Engineer: The target is a heme-binding protein from Paenibacillus montanisoli: MSLTLAKHLLAASVHKAVLMGLRCDIAIADEGGNMVAFYRMDQARAGDIEVSQNKAWSSVALKMPTSVIAQMAQPGGDAYGINTTNNGRVVILGGGIPLRSRNKVIGGVGVSGGTSAQDAEVADAAVQAFHYLASHAT

The starting nanobody, numbered sequentially along its chain, is: EVQLVESGGGVVQPGGSLRLSCVASRISISRSYMAWYRQTPGNQRDWLATINEDDGTNYADSVKGRFTVSRDNAKNTVYLQMNSLRPEDTALYYCRDLTLDYWGQGTLVTVSS

A model of the two together, with the target as the first chain:
Amino acid sequence: MSLTLAKHLLAASVHKAVLMGLRCDIAIADEGGNMVAFYRMDQARAGDIEVSQNKAWSSVALKMPTSVIAQMAQPGGDAYGINTTNNGRVVILGGGIPLRSRNKVIGGVGVSGGTSAQDAEVADAAVQAFHYLASHAT
Amino acid sequence: EVQLVESGGGVVQPGGSLRLSCVASRISISRSYMAWYRQTPGNQRDWLATINEDDGTNYADSVKGRFTVSRDNAKNTVYLQMNSLRPEDTALYYCRDLTLDYWGQGTLVTVSS
Repeated sequence: MSLTLAKHLLAASVHKAVLMGLRCDIAIADEGGNMVAFYRMDQARAGDIEVSQNKAWSSVALKMPTSVIAQMAQPGGDAYGINTTNNGRVVILGGGIPLRSRNKVIGGVGVSGGTSAQDAEVADAAVQAFHYLASHAT
Repeated sequence: EVQLVESGGGVVQPGGSLRLSCVASRISISRSYMAWYRQTPGNQRDWLATINEDDGTNYADSVKGRFTVSRDNAKNTVYLQMNSLRPEDTALYYCRDLTLDYWGQGTLVTVSS
């Protein structure tokens, strides 16, 4: 994950959020779960800053979308209580999606500002941009 | 518009089998976790099965050994094979893209006693 790539992914998610009438916090992490870049849209809630960053981290650390983590974390699920691990850093809300190249997680995107479904839709814009750029590699 | 369209529901006798299909449009399922749920009147939607992007599967205990989730990425379709059906399997069955959080409209399965 380069800064240049992360900025392209952020721009795609911001554009999607604008079209949806949302004010989001959007984070891009590398394969180690470290923050590479972050955009806070104007008027985006401050409470969504850390949530968006932890969604990006969670998707990388667990190698799955945070919506999948959320389903597994339901009472009786295999991951019930996972949100109490890692000092509460694991987010069990949709909007975090890992970025895969050749079946390897190389980064993640995290979005917070709407409902979990809206956040996932904004994050998917970054995912679509990532795969578009990979298929048209220069 | 993104759409998930379930089909293959119907009326079947106890002990019978059905195969449900869910066709996606405007999204590719190849990078998504896909899931099946069901809902009876007056209750929340119950999770049944999930298939990940590498075809790994998980099942709820109530359907394990009787139901099988699979997919065909070339047809952009996910399936639920339901065997040894019981009257309590009577429900509205939903397909979900669990990664992107899209839901289908449902297909009705009735297991007549």

Analyst: Every structure and outcome here is a computed prediction rather than a measurement.

Engineer: What do the binder mutations S32->R and L100->G do?

Analyst: This variant is expected to be a stronger binder and becomes the incumbent, the design to build on and compare against. In CDR1, S32 has no stable partner, whereas arginine forms a salt bridge with target D124. In CDR3, L100 rests against that same aspartate, while glycine only grazes its helix. A positive charge plausibly suits this acidic spot better than a hydrocarbon does. The pose also shifts: binder Y102 gains a hydrogen bond to target D124, and binder R31 leaves target H131.

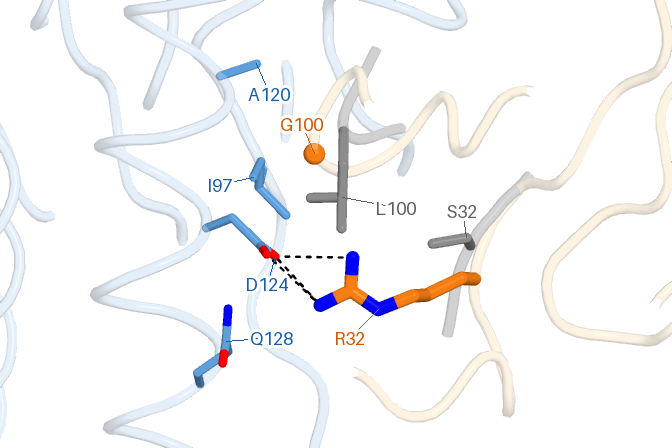
L100->G and S32->R, with old side chains gray, new ones orange, and target I97, A120, D124 and Q128 blue. These views use one predicted model apiece and draw its polar contacts as dashes; some don't hold up in repeat predictions, and the text doesn't count them.

Engineer: What about R31->L with Y102->H?

Analyst: A weaker binder is expected. Binder R31 trades a hydrogen bond to target N103 for leucine packing against target H131. Binder Y102 lies against target E121 and D124, but histidine hardly reaches either, so the lost hydrogen bond to D124 may contribute.

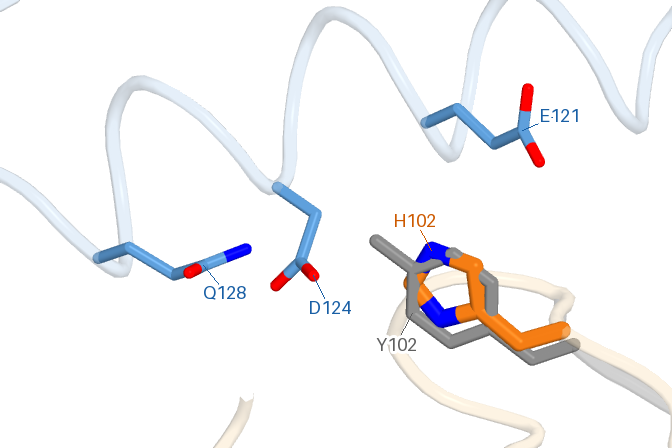
Y102->H beside target E121, D124 and Q128.

Engineer: And E53->Q with Y102->L?

Analyst: That pair is expected to give a weaker binder. In CDR2, glutamine still touches target R100 but lacks the charge for glutamate's salt bridge. Binder L102 keeps none of tyrosine's contacts. Either loss could matter.

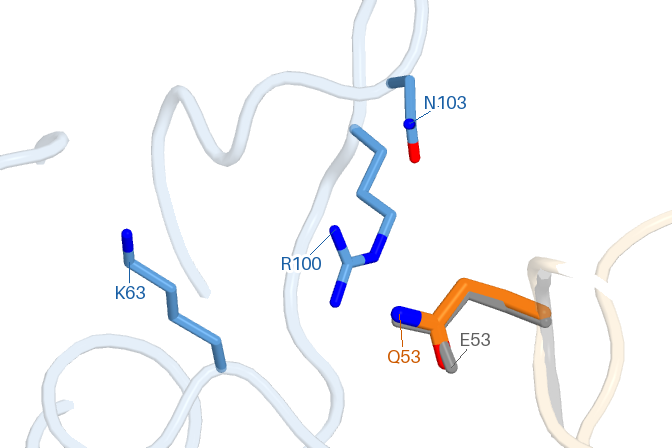
E53->Q near target K63, R100 and N103.

Engineer: How do I27->L and T99->Y fare?

Analyst: The variant is expected to be a stronger binder, and both mutations carry forward. Binder T99 contacts target P65 and I97, and tyrosine extends that reach to V127. Its ring probably covers this hydrophobic patch better. Binder position 27 only brushes the target either way, though its contribution cannot be separated.

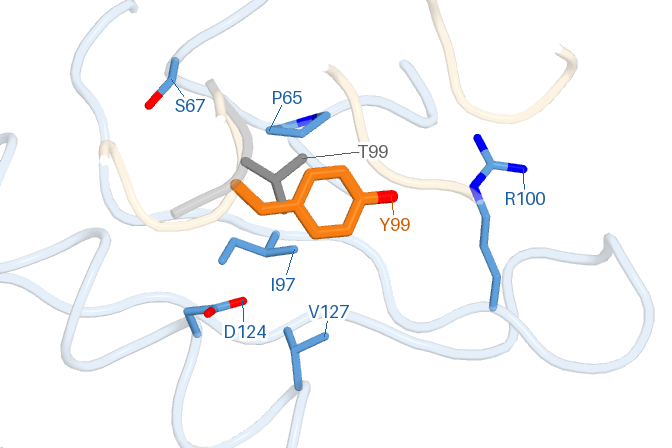
T99->Y among target P65, I97 and V127.

Engineer: What happens with R32->N and Y99->T?

Analyst: A much weaker binder is expected. No reliable pose emerges, so the new contacts are unknown. Asparagine cannot form arginine's salt bridge to target D124, and threonine presumably covers less of the hydrophobic patch.

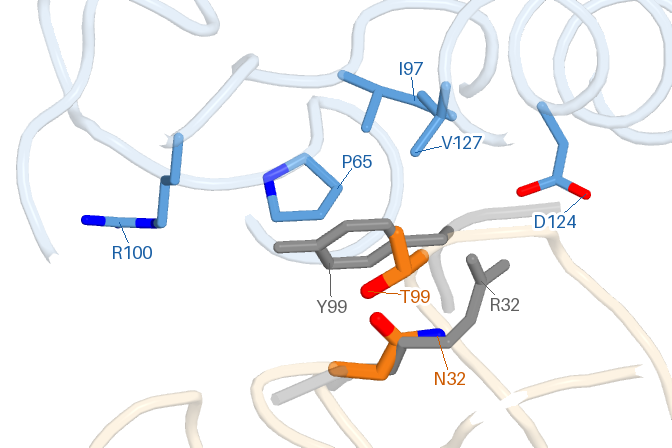
Y99->T and R32->N with target P65, I97, D124 and V127.

Engineer: And G100->A together with Y102->H?

Analyst: This is expected to be a far weaker binder, and its placement is uncertain. Binder G100 sits close to the target helix carrying A120 and D124, where even a methyl group might crowd the loop. Histidine may also forfeit tyrosine's hydrogen bond again.

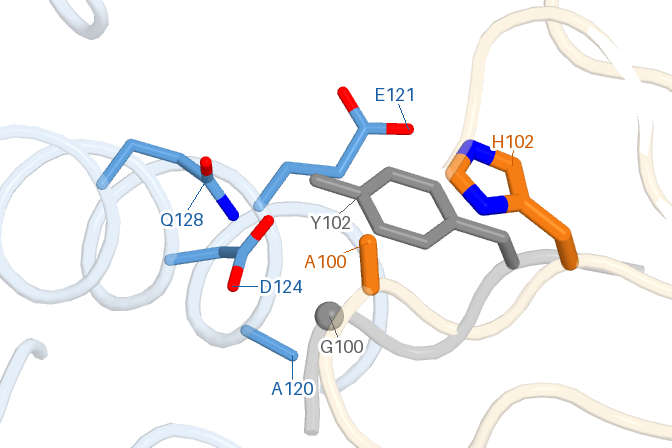
G100->A and Y102->H beside target A120, E121 and D124.

Engineer: What about Y33->W and L98->Y?

Analyst: These are expected to make a stronger binder, which becomes the incumbent. Binder Y33 touches target P65 and V68, and tryptophan adds M64. Binder Y98 keeps leucine's backbone hydrogen bond to target S67 and its packing against S67 and V68, while adding target Q71, against which binder Y37 stops packing. The larger rings seem to cover this surface more fully, though neither earns the credit alone.

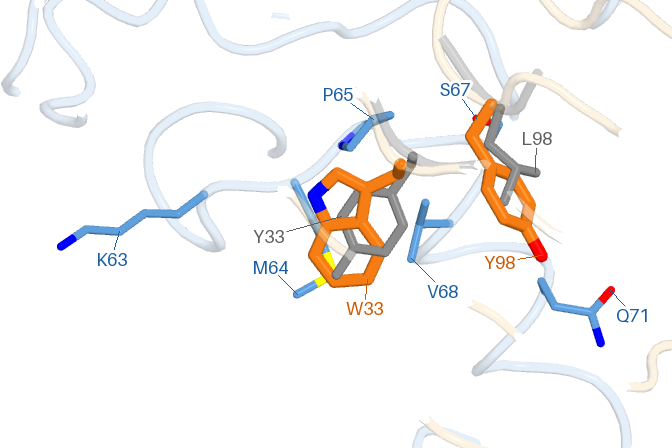
L98->Y and Y33->W with target M64, P65, S67, V68 and Q71.

Engineer: How does W33->Y with Y99->T compare?

Analyst: It is expected to be a much weaker binder. Tyrosine at binder position 33 keeps tryptophan's partners here, but threonine at 99 holds only target I97, losing P65 and V127. That points toward position 99 without isolating it.

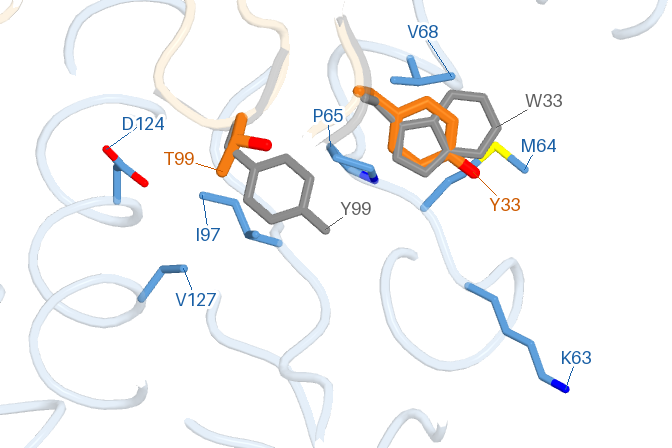
Y99->T and W33->Y near target M64, P65, I97 and V127.

Engineer: What comes of E53->Q and D101->M?

Analyst: The expectation is a far weaker binder, with no dependable pose. In the incumbent, binder E53 pairs with target R100, and binder D101 rests against target A117. Removing the salt bridge may hurt, but methionine's effect is unclear.

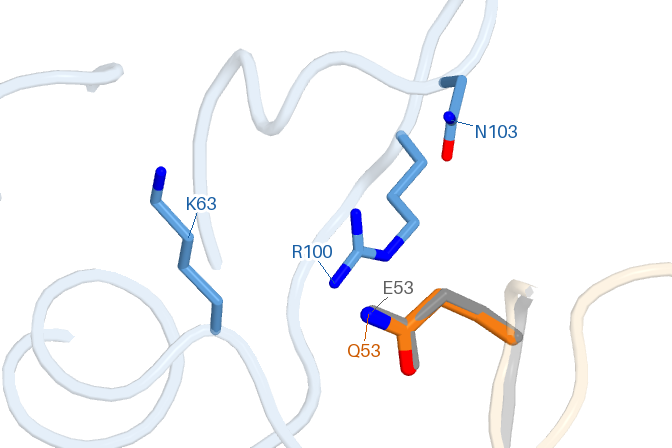
E53->Q laid onto the incumbent's pose, near target K63, R100 and N103.

Engineer: And Y99->W plus Y102->W?

Analyst: That variant is expected to be a much weaker binder and cannot be placed with confidence. Tryptophan may be too bulky where binder Y99 meets target P65, I97 and V127. At binder position 102, it lacks the hydroxyl that probably bonds to target D124.

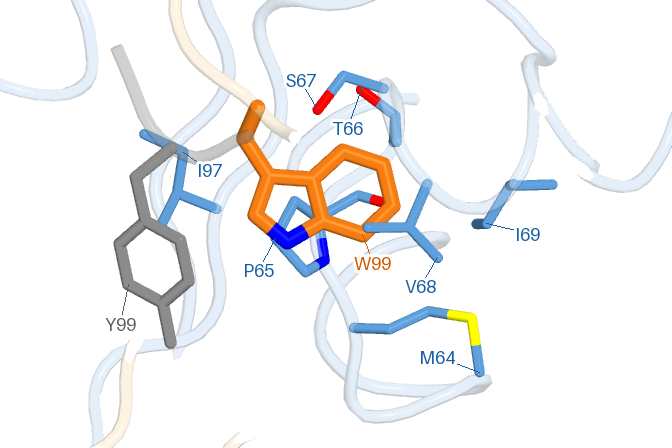
Y99->W laid onto the incumbent's pose, among target P65, S67, V68 and I97.

Engineer: What do Y98->G and Y102->F give?

Analyst: A far weaker binder is expected, with no trustworthy pose. Glycine removes the ring lying against target S67, V68 and Q71, and may loosen CDR3. Phenylalanine keeps a ring, but its side chain cannot hydrogen bond to target D124.

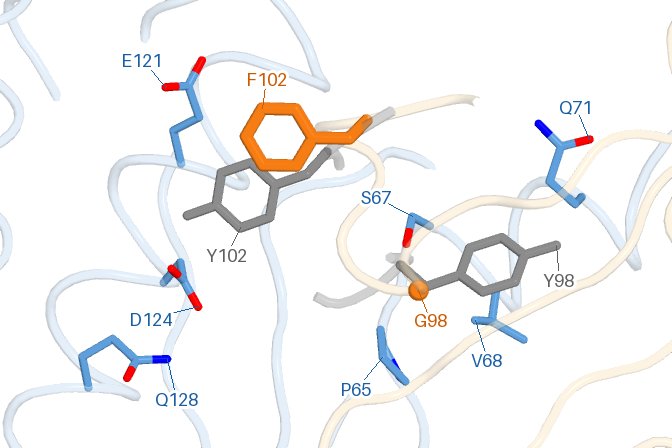
Y98->G and Y102->F with target S67, V68, Q71, E121 and D124.

Engineer: How about W33->Y with Y99->S?

Analyst: Together they are expected to make a much weaker binder. The new contacts are unresolved, but both mutations shrink side chains that meet target P65, and small, polar serine seems poorly suited to target I97 and V127.

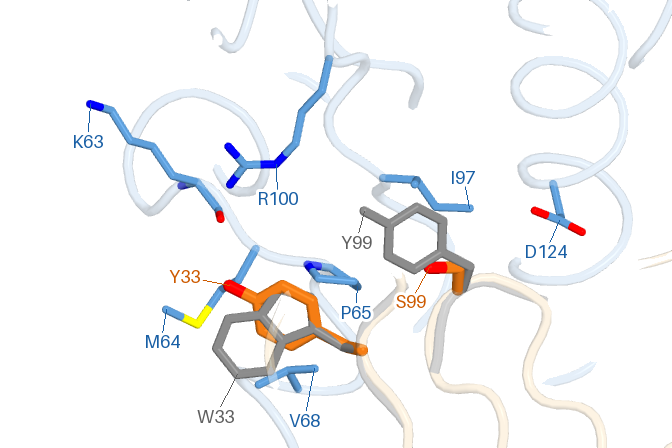
Y99->S and W33->Y laid onto the incumbent's pose, near target M64, P65, V68 and I97.

Engineer: And R32->K with Y98->W?

Analyst: This variant is expected to be a far weaker binder, without a settled pose. Lysine keeps the charge but may miss arginine's reach and geometry at target D124. Tryptophan might crowd tyrosine's site by target S67, V68 and Q71.

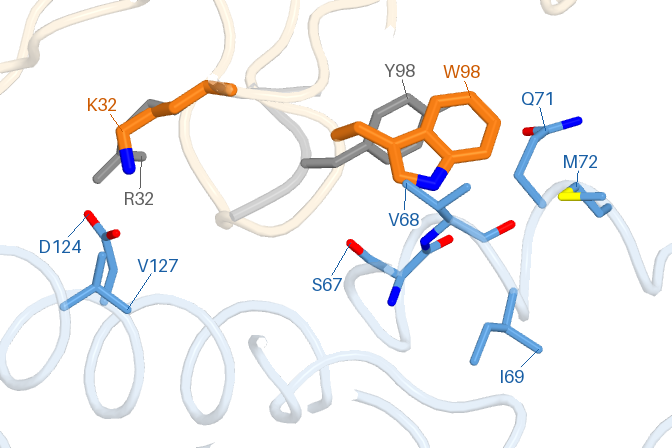
Y98->W and R32->K laid onto the incumbent's pose, with target S67, V68, Q71 and D124.

Engineer: What follows from R31->L and Y98->L?

Analyst: The pair is expected to yield a weaker binder. Binder position 31 loses its hydrogen bond to target N103 and finds no replacement. Binder L98 retains the backbone bond to target S67 but no longer reaches Q71, suggesting that tyrosine's extra reach helps.

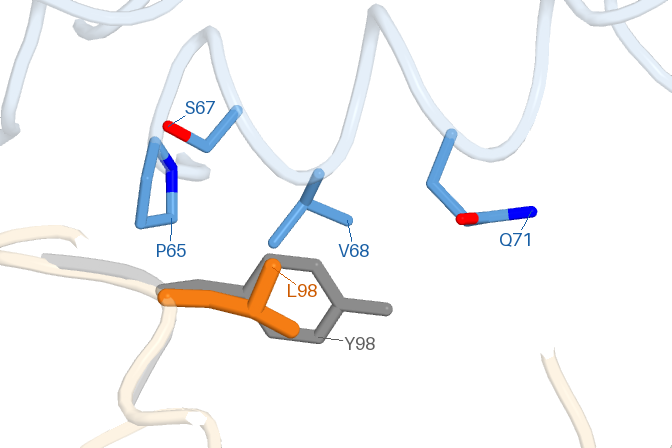
Y98->L beside target P65, S67, V68 and Q71.

Engineer: What about R31->H and D54->T?

Analyst: Binding is expected to be about the same, so the incumbent stays. Binder R31 and D54 both hydrogen bond to target N103, whereas histidine makes no lasting contact and threonine merely skims it. Those bonds appear dispensable, so their loss alone is unlikely to explain the R31->L variants.

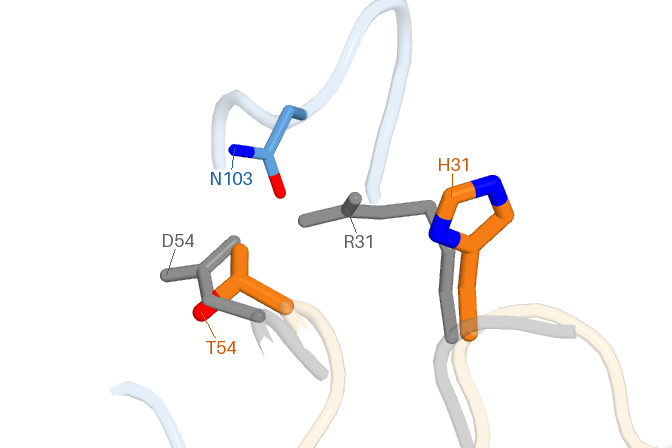
R31->H and D54->T near target N103.

Engineer: Which design is best overall?

Analyst: The incumbent, carrying I27->L, S32->R, Y33->W, L98->Y, T99->Y and L100->G, is expected to be a much stronger binder than the start, and its interface is confidently predicted. Its sequence is: EVQLVESGGGVVQPGGSLRLSCVASRLSISRRWMAWYRQTPGNQRDWLATINEDDGTNYADSVKGRFTVSRDNAKNTVYLQMNSLRPEDTALYYCRDYYGDYWGQGTLVTVSS

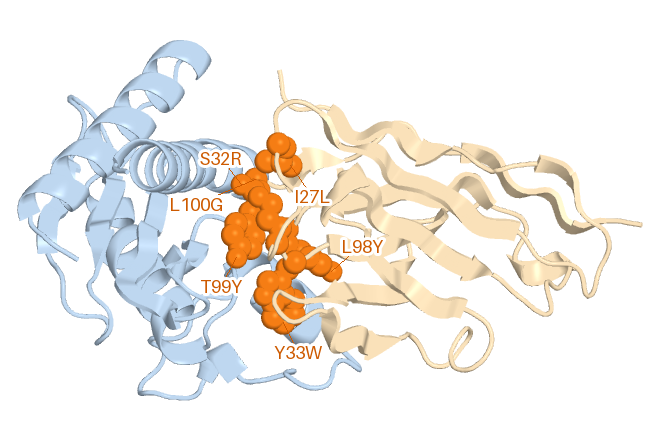
The final complex, with the target pale blue, the binder pale orange, and side chains that differ from the start as orange spheres.

Engineer: What does this target want from a binder?

Analyst: The predictions favor aromatic cover over its nonpolar surface: binder W33 on target M64, P65 and V68, binder Y98 along target S67, V68 and Q71, and binder Y99 across target P65, I97 and V127. Around target D124, they favor a binder with arginine at 32 for a salt bridge, tyrosine at 102 for a hydrogen bond, and glycine at 100, perhaps for room. Target R100 appears to suit the negative charge of binder E53, while bonds to target N103 look optional.

They disfavor shrinking binder positions 98 and 99, swapping the CDR3 tyrosines for tryptophan, replacing Y102, or altering either salt bridge. Because the mutations come in pairs, each preference at a single position remains an inference.